# Fitting a minibinder to RNA polymerase subunit beta

A binder at this site must cover helices that mix tiny glycine and alanine residues with bulkier hydrophobic ones, while accommodating positive charges nearby. The target is DNA-directed RNA polymerase subunit beta from Nocardia panacis, possibly a single domain of it, and the binder has 65 residues. All structures and effects here come from comparing computed models, with nothing measured.

Target sequence: METKADPADTSEARYTHYRNVFGLPATLDFGTGRITVRTSPSLGAVVMPADLGEWVRAHLTRASGGCPPIMCDPVSGRWTALVCPDTGRPDRDLYRKLGRLGVALIGVGLDVDLPTPALAGVEHRGWVVEPCEDAALPPWVVVSAAIGACVVRMALDA

Starting binder: SNDFEPAFQGLDLRMILDALDIMYEYYKDAKETIKIIRSLLKQETYSKKAKKHFRKHLKKFKKLA

Here is the predicted structure of the unmutated complex.
């Protein structure tokens, strides 16, 4: 089913799909059509610059574990990967190093916007990598290791 | 930071050193990290000052290997 310009593709339909097919604990704001998910001990996000995100997507797509769901925000120029933060917290030093790369780990208690159908004058978030039915989210360390590897690869290609 | 040379393609030297540390923290493979740093040292795109920092980092990982 095409998501853009499809009259059957509504926020309500996507909200239902996020919850029932992908198992994401989405919330729909009926007034605006915005769909969000609240981060928790089992659902987090890694936010990164889009340029870095494309390298990470390509890297993880080749990996045997596959790529996490990744959404884009063309306005901010940032990509967000959905992850499971259950492998423990990064130490302070590692978190700071990721921050200097423009990378933020979004942990517990924050709302993350999910893509919605196009509406007149509305936000243009989209999926770069769609969630998979019944797929577990990868641990955040898988994504953070990929980030390190990709930055090194960029440095070698310089 | 000003301490890092504009001679590389928009990557801050600190970002490169941090990425090497991030890779090691996950993979715990000092030999691979050493190999990567040696490759960086061969590139003409990095200044003498940047390469000094790469050599310092290389010494750190040689002790871990």

Each round edits the parent sequence, the best design so far. Edited residues always belong to the binder, and the residues they touch belong to the target.

## Round 1

Q: In the binder's first helix, Asp18 and Asp21 form salt bridges with target Arg100 and Lys97, respectively, while Ala19 rests on Gly148 and Val151. What do D18E, A19L and D21E do?

A: Predicted affinity decreases sharply, and the model cannot place the binder reliably. The charges are preserved, but all three side chains grow. Leucine may crowd the target helix, or the longer acids may misalign the salt bridges.

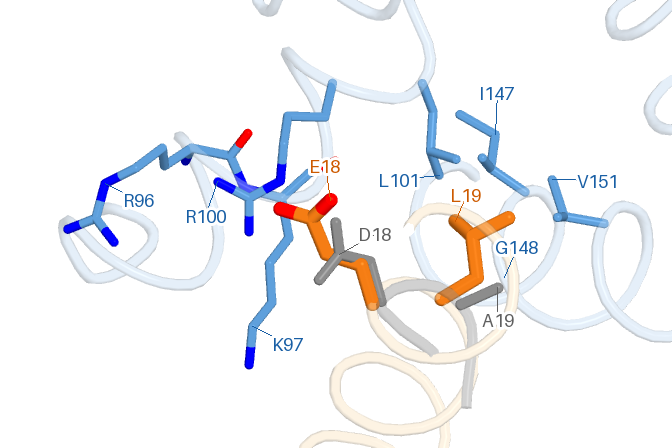
A19L and D18E, overlaid on the parent's pose near target Lys97, Arg100, Gly148 and Val151, with old side chains gray, new ones orange and target residues blue. The close-ups each come from a single predicted structure, whose polar contacts are dashed; the text follows the consensus of the predictions, so the two can differ.

## Round 2

Q: Binder loop residue Leu11 touches Met154 and Ala155. In the first helix, Arg14 lies against Arg100, and Ile22 meets Leu94, Lys97, Leu98 and Gly148. How do L11I, R14W and I22L fare?

A: The calculation strongly disfavors them. Trp14 still touches Arg100, but Ile11 keeps only Met154, and Leu22 only Leu98 and Gly148. Altered branching may spoil the fit, outweighing any relief from separating like charges.

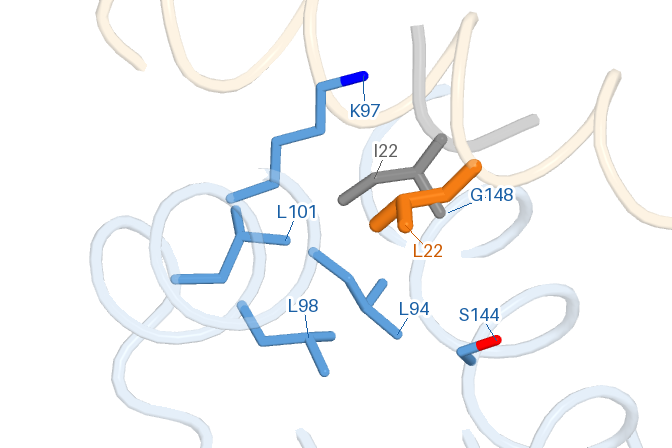
I22L among target Leu94, Lys97, Leu98 and Gly148.

## Round 3

Q: Binder Gln9, in a loop, has no lasting partner. Met15 touches Leu101, and second-helix Ile36 touches Val152 and Leu156. What follows from Q9N, M15I and I36W?

A: Predicted affinity decreases greatly. Asn9 remains unengaged, Ile15 adds Arg100, and Trp36 trades Val152 for Ala149 and Arg153. The binder shifts, and its Ile22, Tyr26 and Leu40 lose contacts, perhaps because the large indole displaces it.

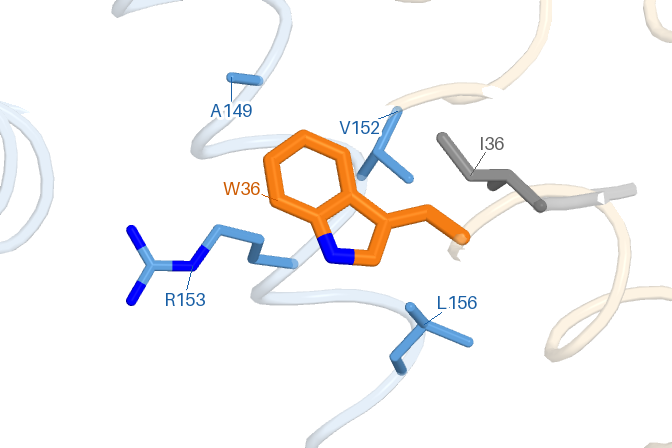
I36W beside target Ala149, Val152, Arg153 and Leu156.

## Round 4

Q: Binder Ile22 lies between target helices. In a binder loop, Gln43 hydrogen-bonds to the backbone of Leu156 and Ala158, and Tyr46 to that of Ala155. What about I22Y, Q43F and Y46W?

A: This combination is heavily disfavored, with no dependable bound arrangement. Tyrosine may be too large at 22, and the loop edits remove polar groups suited to bonding with the target backbone.

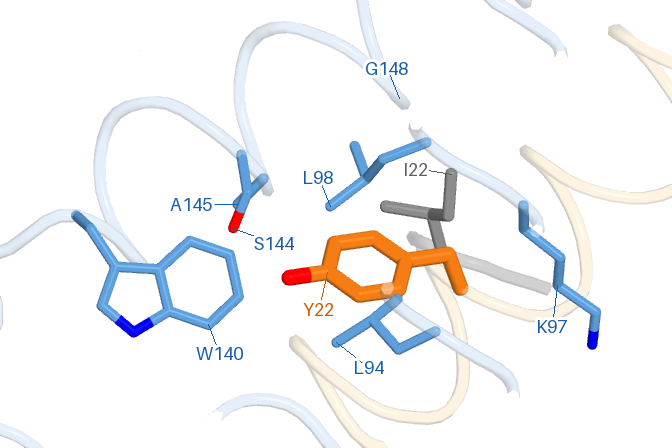
I22Y, overlaid on the parent's pose near target Leu94, Leu98, Ser144 and Gly148.

## Round 5

Q: Binder Ala19 contacts Gly148 and Val151, and Ile36 covers Val152 and Leu156. What happens with A19G and I36P?

A: Predicted affinity decreases. Gly19 only grazes the target, Pro36 keeps just Val152, and binder Thr45 leaves Ala158. Both replacements remove packing surface and tend to destabilize helices, so either could be responsible.

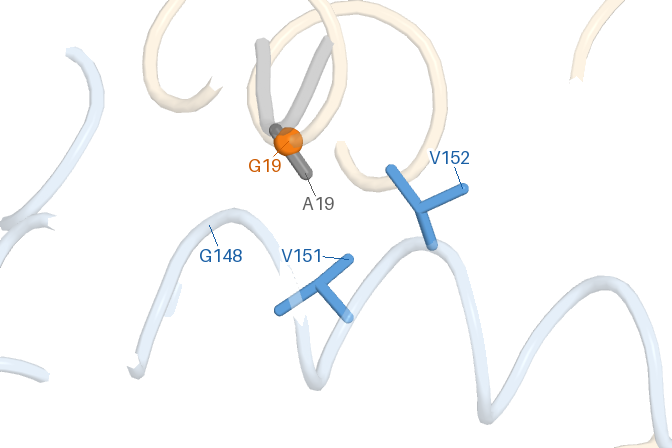
A19G opposite target Gly148, Val151 and Val152.

## Round 6

Q: In the binder's loops, Gln9 has no steady partner and Thr45 touches Ala158. What do Q9D and T45W bring?

A: The calculation disfavors the pair. Asp9 finds no partner, and Trp45 reaches only the same alanine. Binder Gln43 loses its packing and hydrogen bond with Leu156, suggesting that the added bulk disturbs the loop.

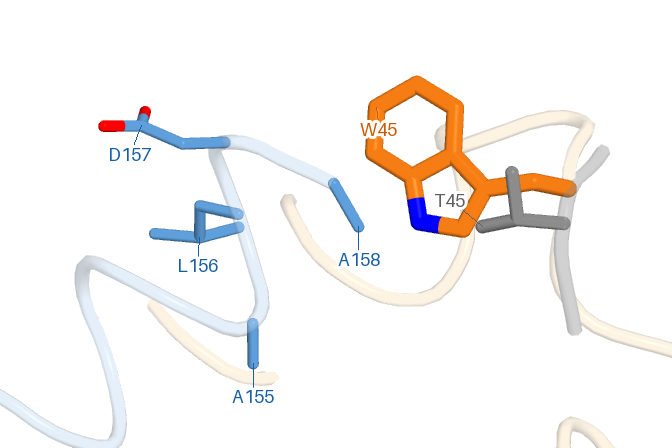
T45W near target Ala155, Leu156, Asp157 and Ala158.

## Round 7

Q: Binder Gln9 is unengaged, Met15 touches Leu101, and first-helix Tyr26 rests on Val141 and Ala145. How do Q9N, M15L and Y26L compare with the parent sequence?

A: A large decrease in predicted affinity follows. Asn9 brushes Ala158, Leu15 adds Arg100, and Leu26 adds Leu94, Trp140 and Ser144. However, the binder moves, and its Ile22, Met23 and Leu40 lose Gly148, Val152 and Ala155, respectively. The new contacts apparently cannot compensate.

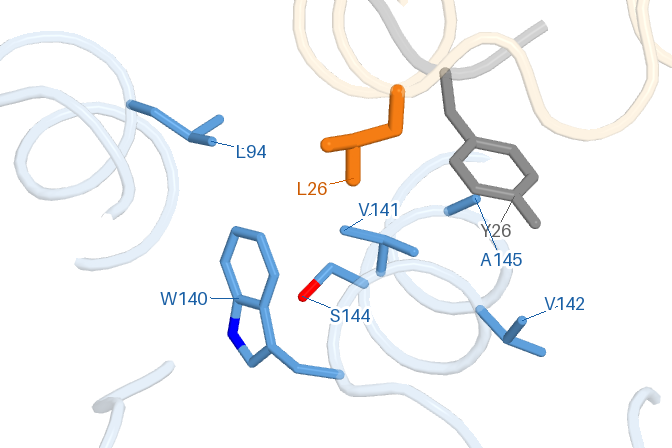
Y26L among target Leu94, Trp140, Val141, Ser144 and Ala145.

## Round 8

Q: Binder Asp18 touches Lys97 and pairs with Arg100, while Ile36 meets Val152 and Leu156. What is the effect of D18Q and I36V?

A: They are strongly disfavored. Gln18 touches both basic residues but, being neutral, forms no salt bridge. The shorter Val36 misses Val152. Lost charge pairing and reduced packing may both contribute.

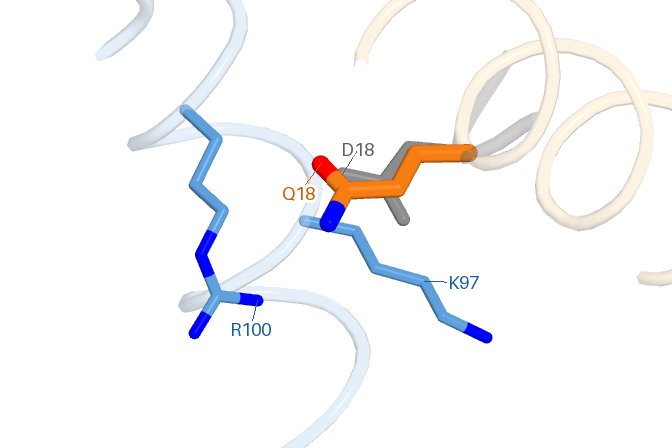
D18Q beside target Lys97 and Arg100.

## Round 9

Q: Binder Asp18 pairs with Arg100, and Ile22 spans from Leu94, Lys97 and Leu98 to Gly148. Where do D18N and I22V lead?

A: Predicted affinity decreases steeply. Asn18 touches Arg100 without a salt bridge, Val22 falls short of Gly148, and binder Ala19 also leaves that glycine. With round 8, this suggests that charge matters at 18, although neither round isolates it.

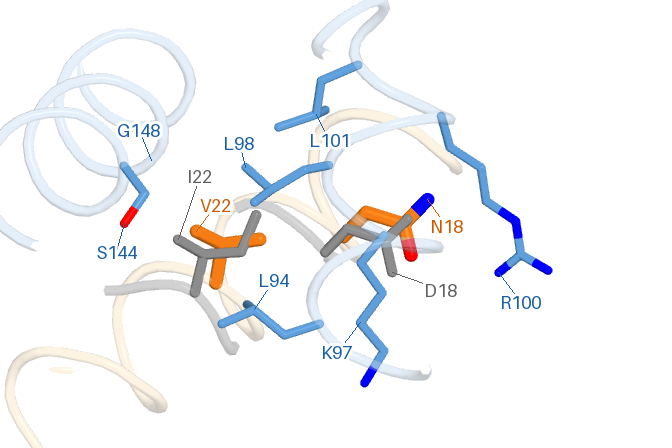
I22V and D18N near target Leu94, Lys97, Leu98, Arg100 and Gly148.

## Round 10

Q: Binder loop residue Phe8 has no regular contact, while first-helix Met23 lies over Gly148, Ala149 and Val152. What do F8Y and M23F do?

A: Predicted affinity increases, and this becomes the parent sequence. Tyr8 hydrogen-bonds to the backbone of Met154 and Asp157, touching both and Ala158. Phe23 covers Ala149 and Val152 but not Gly148. Binder Glu25 gains Leu94 and Tyr27 gains Ala149, while Ala19 and Leu20 lose some packing. The added hydroxyl may anchor the loop, and the rigid ring may suit the shallow surface, but their contributions cannot be separated.

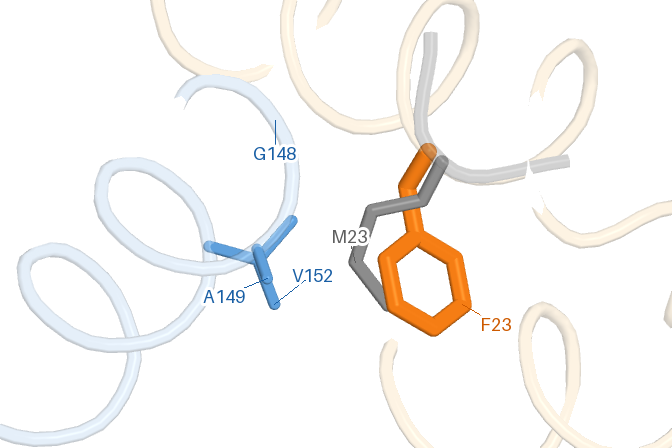
M23F over target Gly148, Ala149 and Val152.

## Round 11

Q: Binder Ala19 now touches Val151, and Leu20 grazes Val152. Tyr26 meets Leu94, Val141, Ser144 and Ala145, hydrogen-bonding to the serine. How do A19V, L20F and Y26Q fare?

A: The calculation disfavors them by a wide margin and yields no trustworthy placement. As in round 1, enlarging position 19 may cause crowding, though the bulkier Phe20 or the missing ring at 26 could also be responsible.

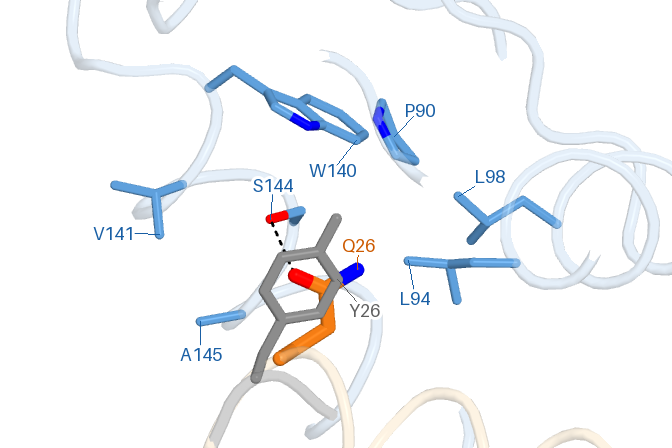
Y26Q near target Leu94, Val141, Ser144 and Ala145.

## Round 12

Q: In the binder's first helix, Met15 touches Leu101 and Ile16 touches Ala155. What results from M15I and I16N?

A: Predicted affinity decreases greatly. Ile15 keeps Leu101, but Asn16 hardly reaches Ala155, and binder Tyr8, Leu11 and Ile22 lose contacts. A short, polar amide is probably a poor partner for alanine's methyl group.

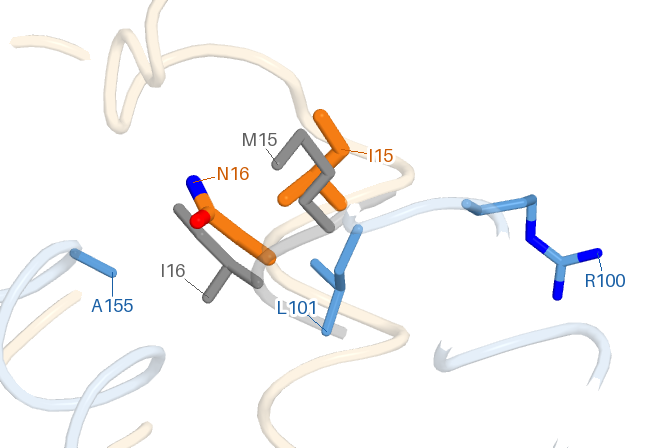
M15I and I16N near target Arg100, Leu101 and Ala155.

## Round 13

Q: Binder Gln9 has no steady partner, Leu11 now touches Val151 and Met154, and Met15 meets Leu101. What about Q9N, L11V and M15Q?

A: The calculation favors this set, which joins F8Y and M23F in the parent sequence. Asn9 hydrogen-bonds to the Met154 backbone and touches Met154 and Ala158, while binder Tyr8 leaves Ala158. Val11 keeps Val151. Gln15 retains Leu101 and bonds to the Arg100 backbone. These bonds plausibly explain the gain. Q9N also appears in disfavored rounds 3 and 7, so any benefit from it seems to depend on its surroundings.

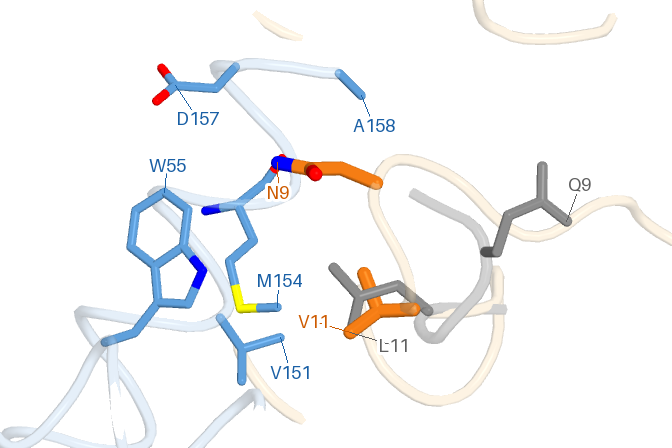
Q9N and L11V near target Val151, Met154 and Ala158, with the old binder overlaid on the new pose.

## Round 14

Q: Binder loop residue Phe4 has no stable contact, while Tyr26 lies on Leu94, Val141 and Ala145 and bonds to Ser144. What do F4L and Y26A do?

A: Predicted affinity decreases. Leu4 stays unengaged, and Ala26 keeps only Ala145. Binder Phe23, Tyr27 and Ile36 also lose contacts. Removing the ring and its hydroxyl is the likelier cause.

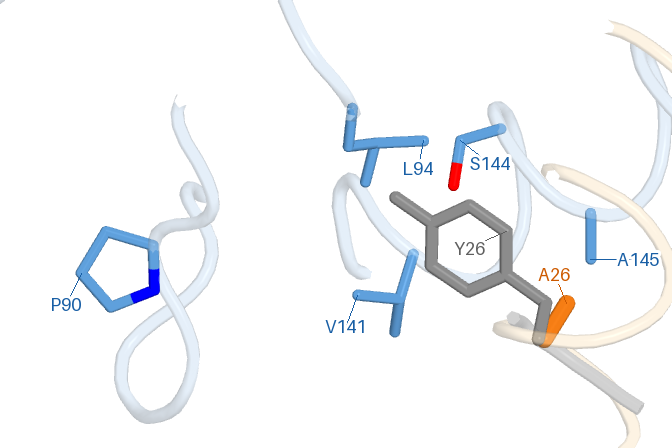
Y26A near target Leu94, Val141, Ser144 and Ala145.

## Round 15

Q: Binder Tyr26 occupies that same patch, while third-helix Phe54 has no steady target partner. How does Y26A fare with F54L?

A: The pair is disfavored. Ala26 again touches only Ala145, Leu54 finds no partner, and contacts elsewhere reshuffle. A repeated decrease with a different companion edit points toward the missing tyrosine.

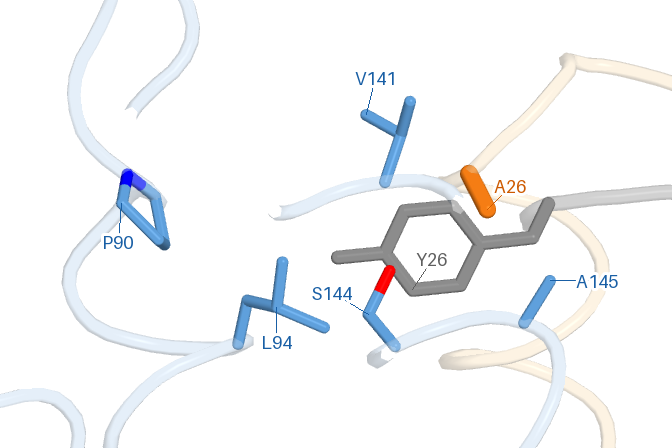
Y26A with target Pro90, Leu94, Val141, Ser144 and Ala145.

## Round 16

Q: Binder Arg14 lies against the like-charged Arg100, and second-helix Ser39 skims Leu156. What follows from R14Q and S39E?

A: Predicted affinity decreases sharply. Gln14 still touches Arg100 and Glu39 only skims Leu156, but binder Asn9 loses its hydrogen bond and packing. The local contacts do not explain why the loop lets go.

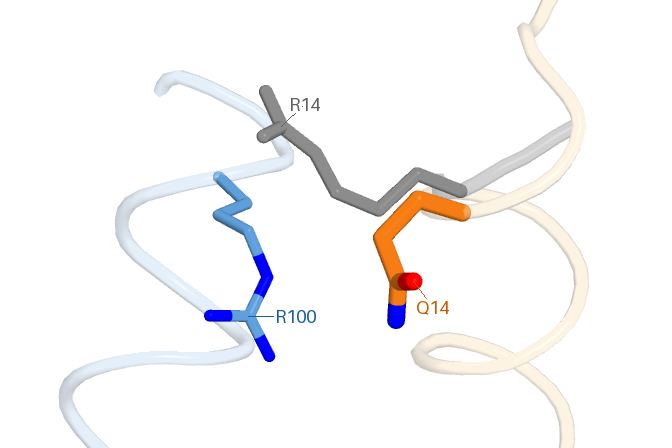
R14Q beside target Arg100.

## Round 17

Q: Binder loop residues Pro6 and Asp12 have no lasting partners, and Ser39 grazes Leu156. What is the effect of P6E, D12T and S39E?

A: Predicted affinity is essentially unchanged, and the parent sequence stays. Glu6 and Thr12 remain unengaged, Glu39 rests on Leu156, and gains elsewhere appear to offset losses. S39E seems tolerable here, which casts suspicion on R14Q in round 16.

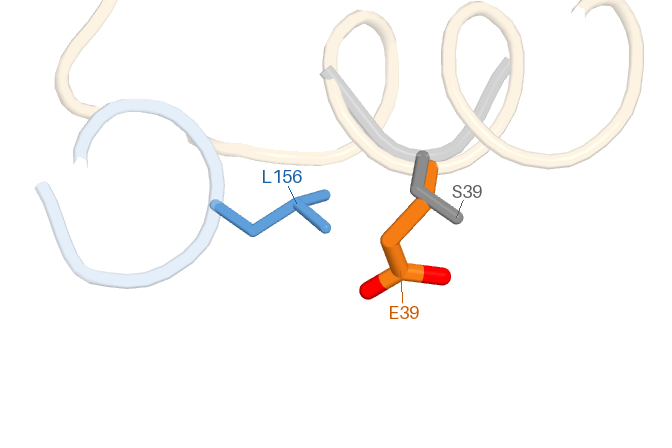
S39E beside target Leu156.

## Round 18

Q: Binder Arg14 touches Arg100, Tyr26 covers the patch around Ser144, and Ser39 brushes Leu156. How do R14Q, Y26A and S39E fare together?

A: The calculation disfavors them. Gln14 scarcely reaches Arg100, Ala26 keeps only Ala145, Glu39 meets Leu156, and binder Tyr27 leaves Ala149. The decrease is milder than in round 16 despite the added Y26A, so the effects do not simply add and the cost of R14Q remains uncertain.

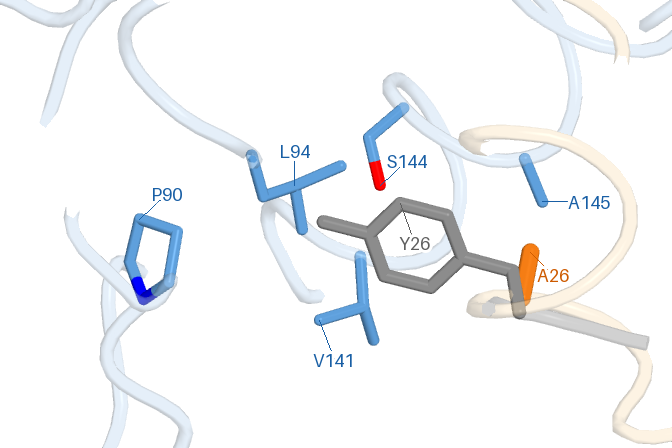
Y26A opposite target Leu94, Val141, Ser144 and Ala145.

## What the predictions favor

The best design comes from round 13 and carries F8Y, Q9N, L11V, M15Q and M23F. Its interface is modelled with confidence, and its predicted affinity exceeds that of the start.

Final binder: SNDFEPAYNGVDLRQILDALDIFYEYYKDAKETIKIIRSLLKQETYSKKAKKHFRKHLKKFKKLA

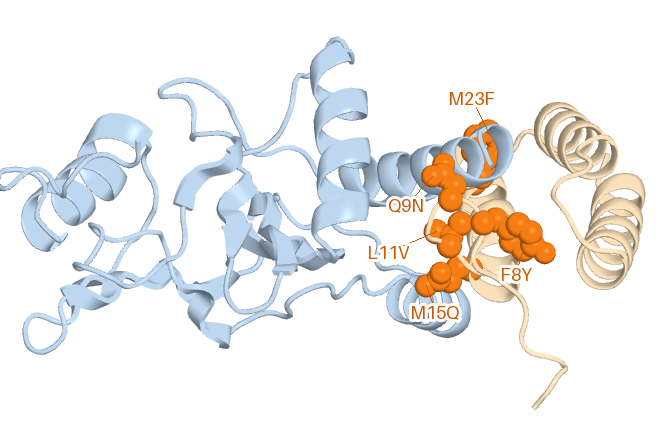
The final complex, with the target pale blue, the binder pale orange and side chains that differ from the start as orange spheres.

The predictions favor closely fitted nonpolar side chains: binder Ile16 on target Ala155, a small Ala19 on Val151, Ile22 between Leu98 and Gly148, and Phe23 over Ala149 and Val152. Binder Ile36 and Leu40 cover target Leu156. The clearest single preference is for tyrosine over alanine at binder position 26, packing near target Val141 and bonding to Ser144.

Around this core, the favored designs keep binder Asp18 and Asp21 opposite target Arg100 and Lys97. Binder Asn9, Gln15, Gln43 and Tyr46 supply polar groups that bond to the target backbone.

Although the evidence comes from combined edits, the predictions argue against enlarging binder positions 19, 22, 36 or 45, trimming 19, 22, 26 or 36, neutralizing Asp18, making position 16 polar, or replacing Arg14 merely because it faces another positive charge.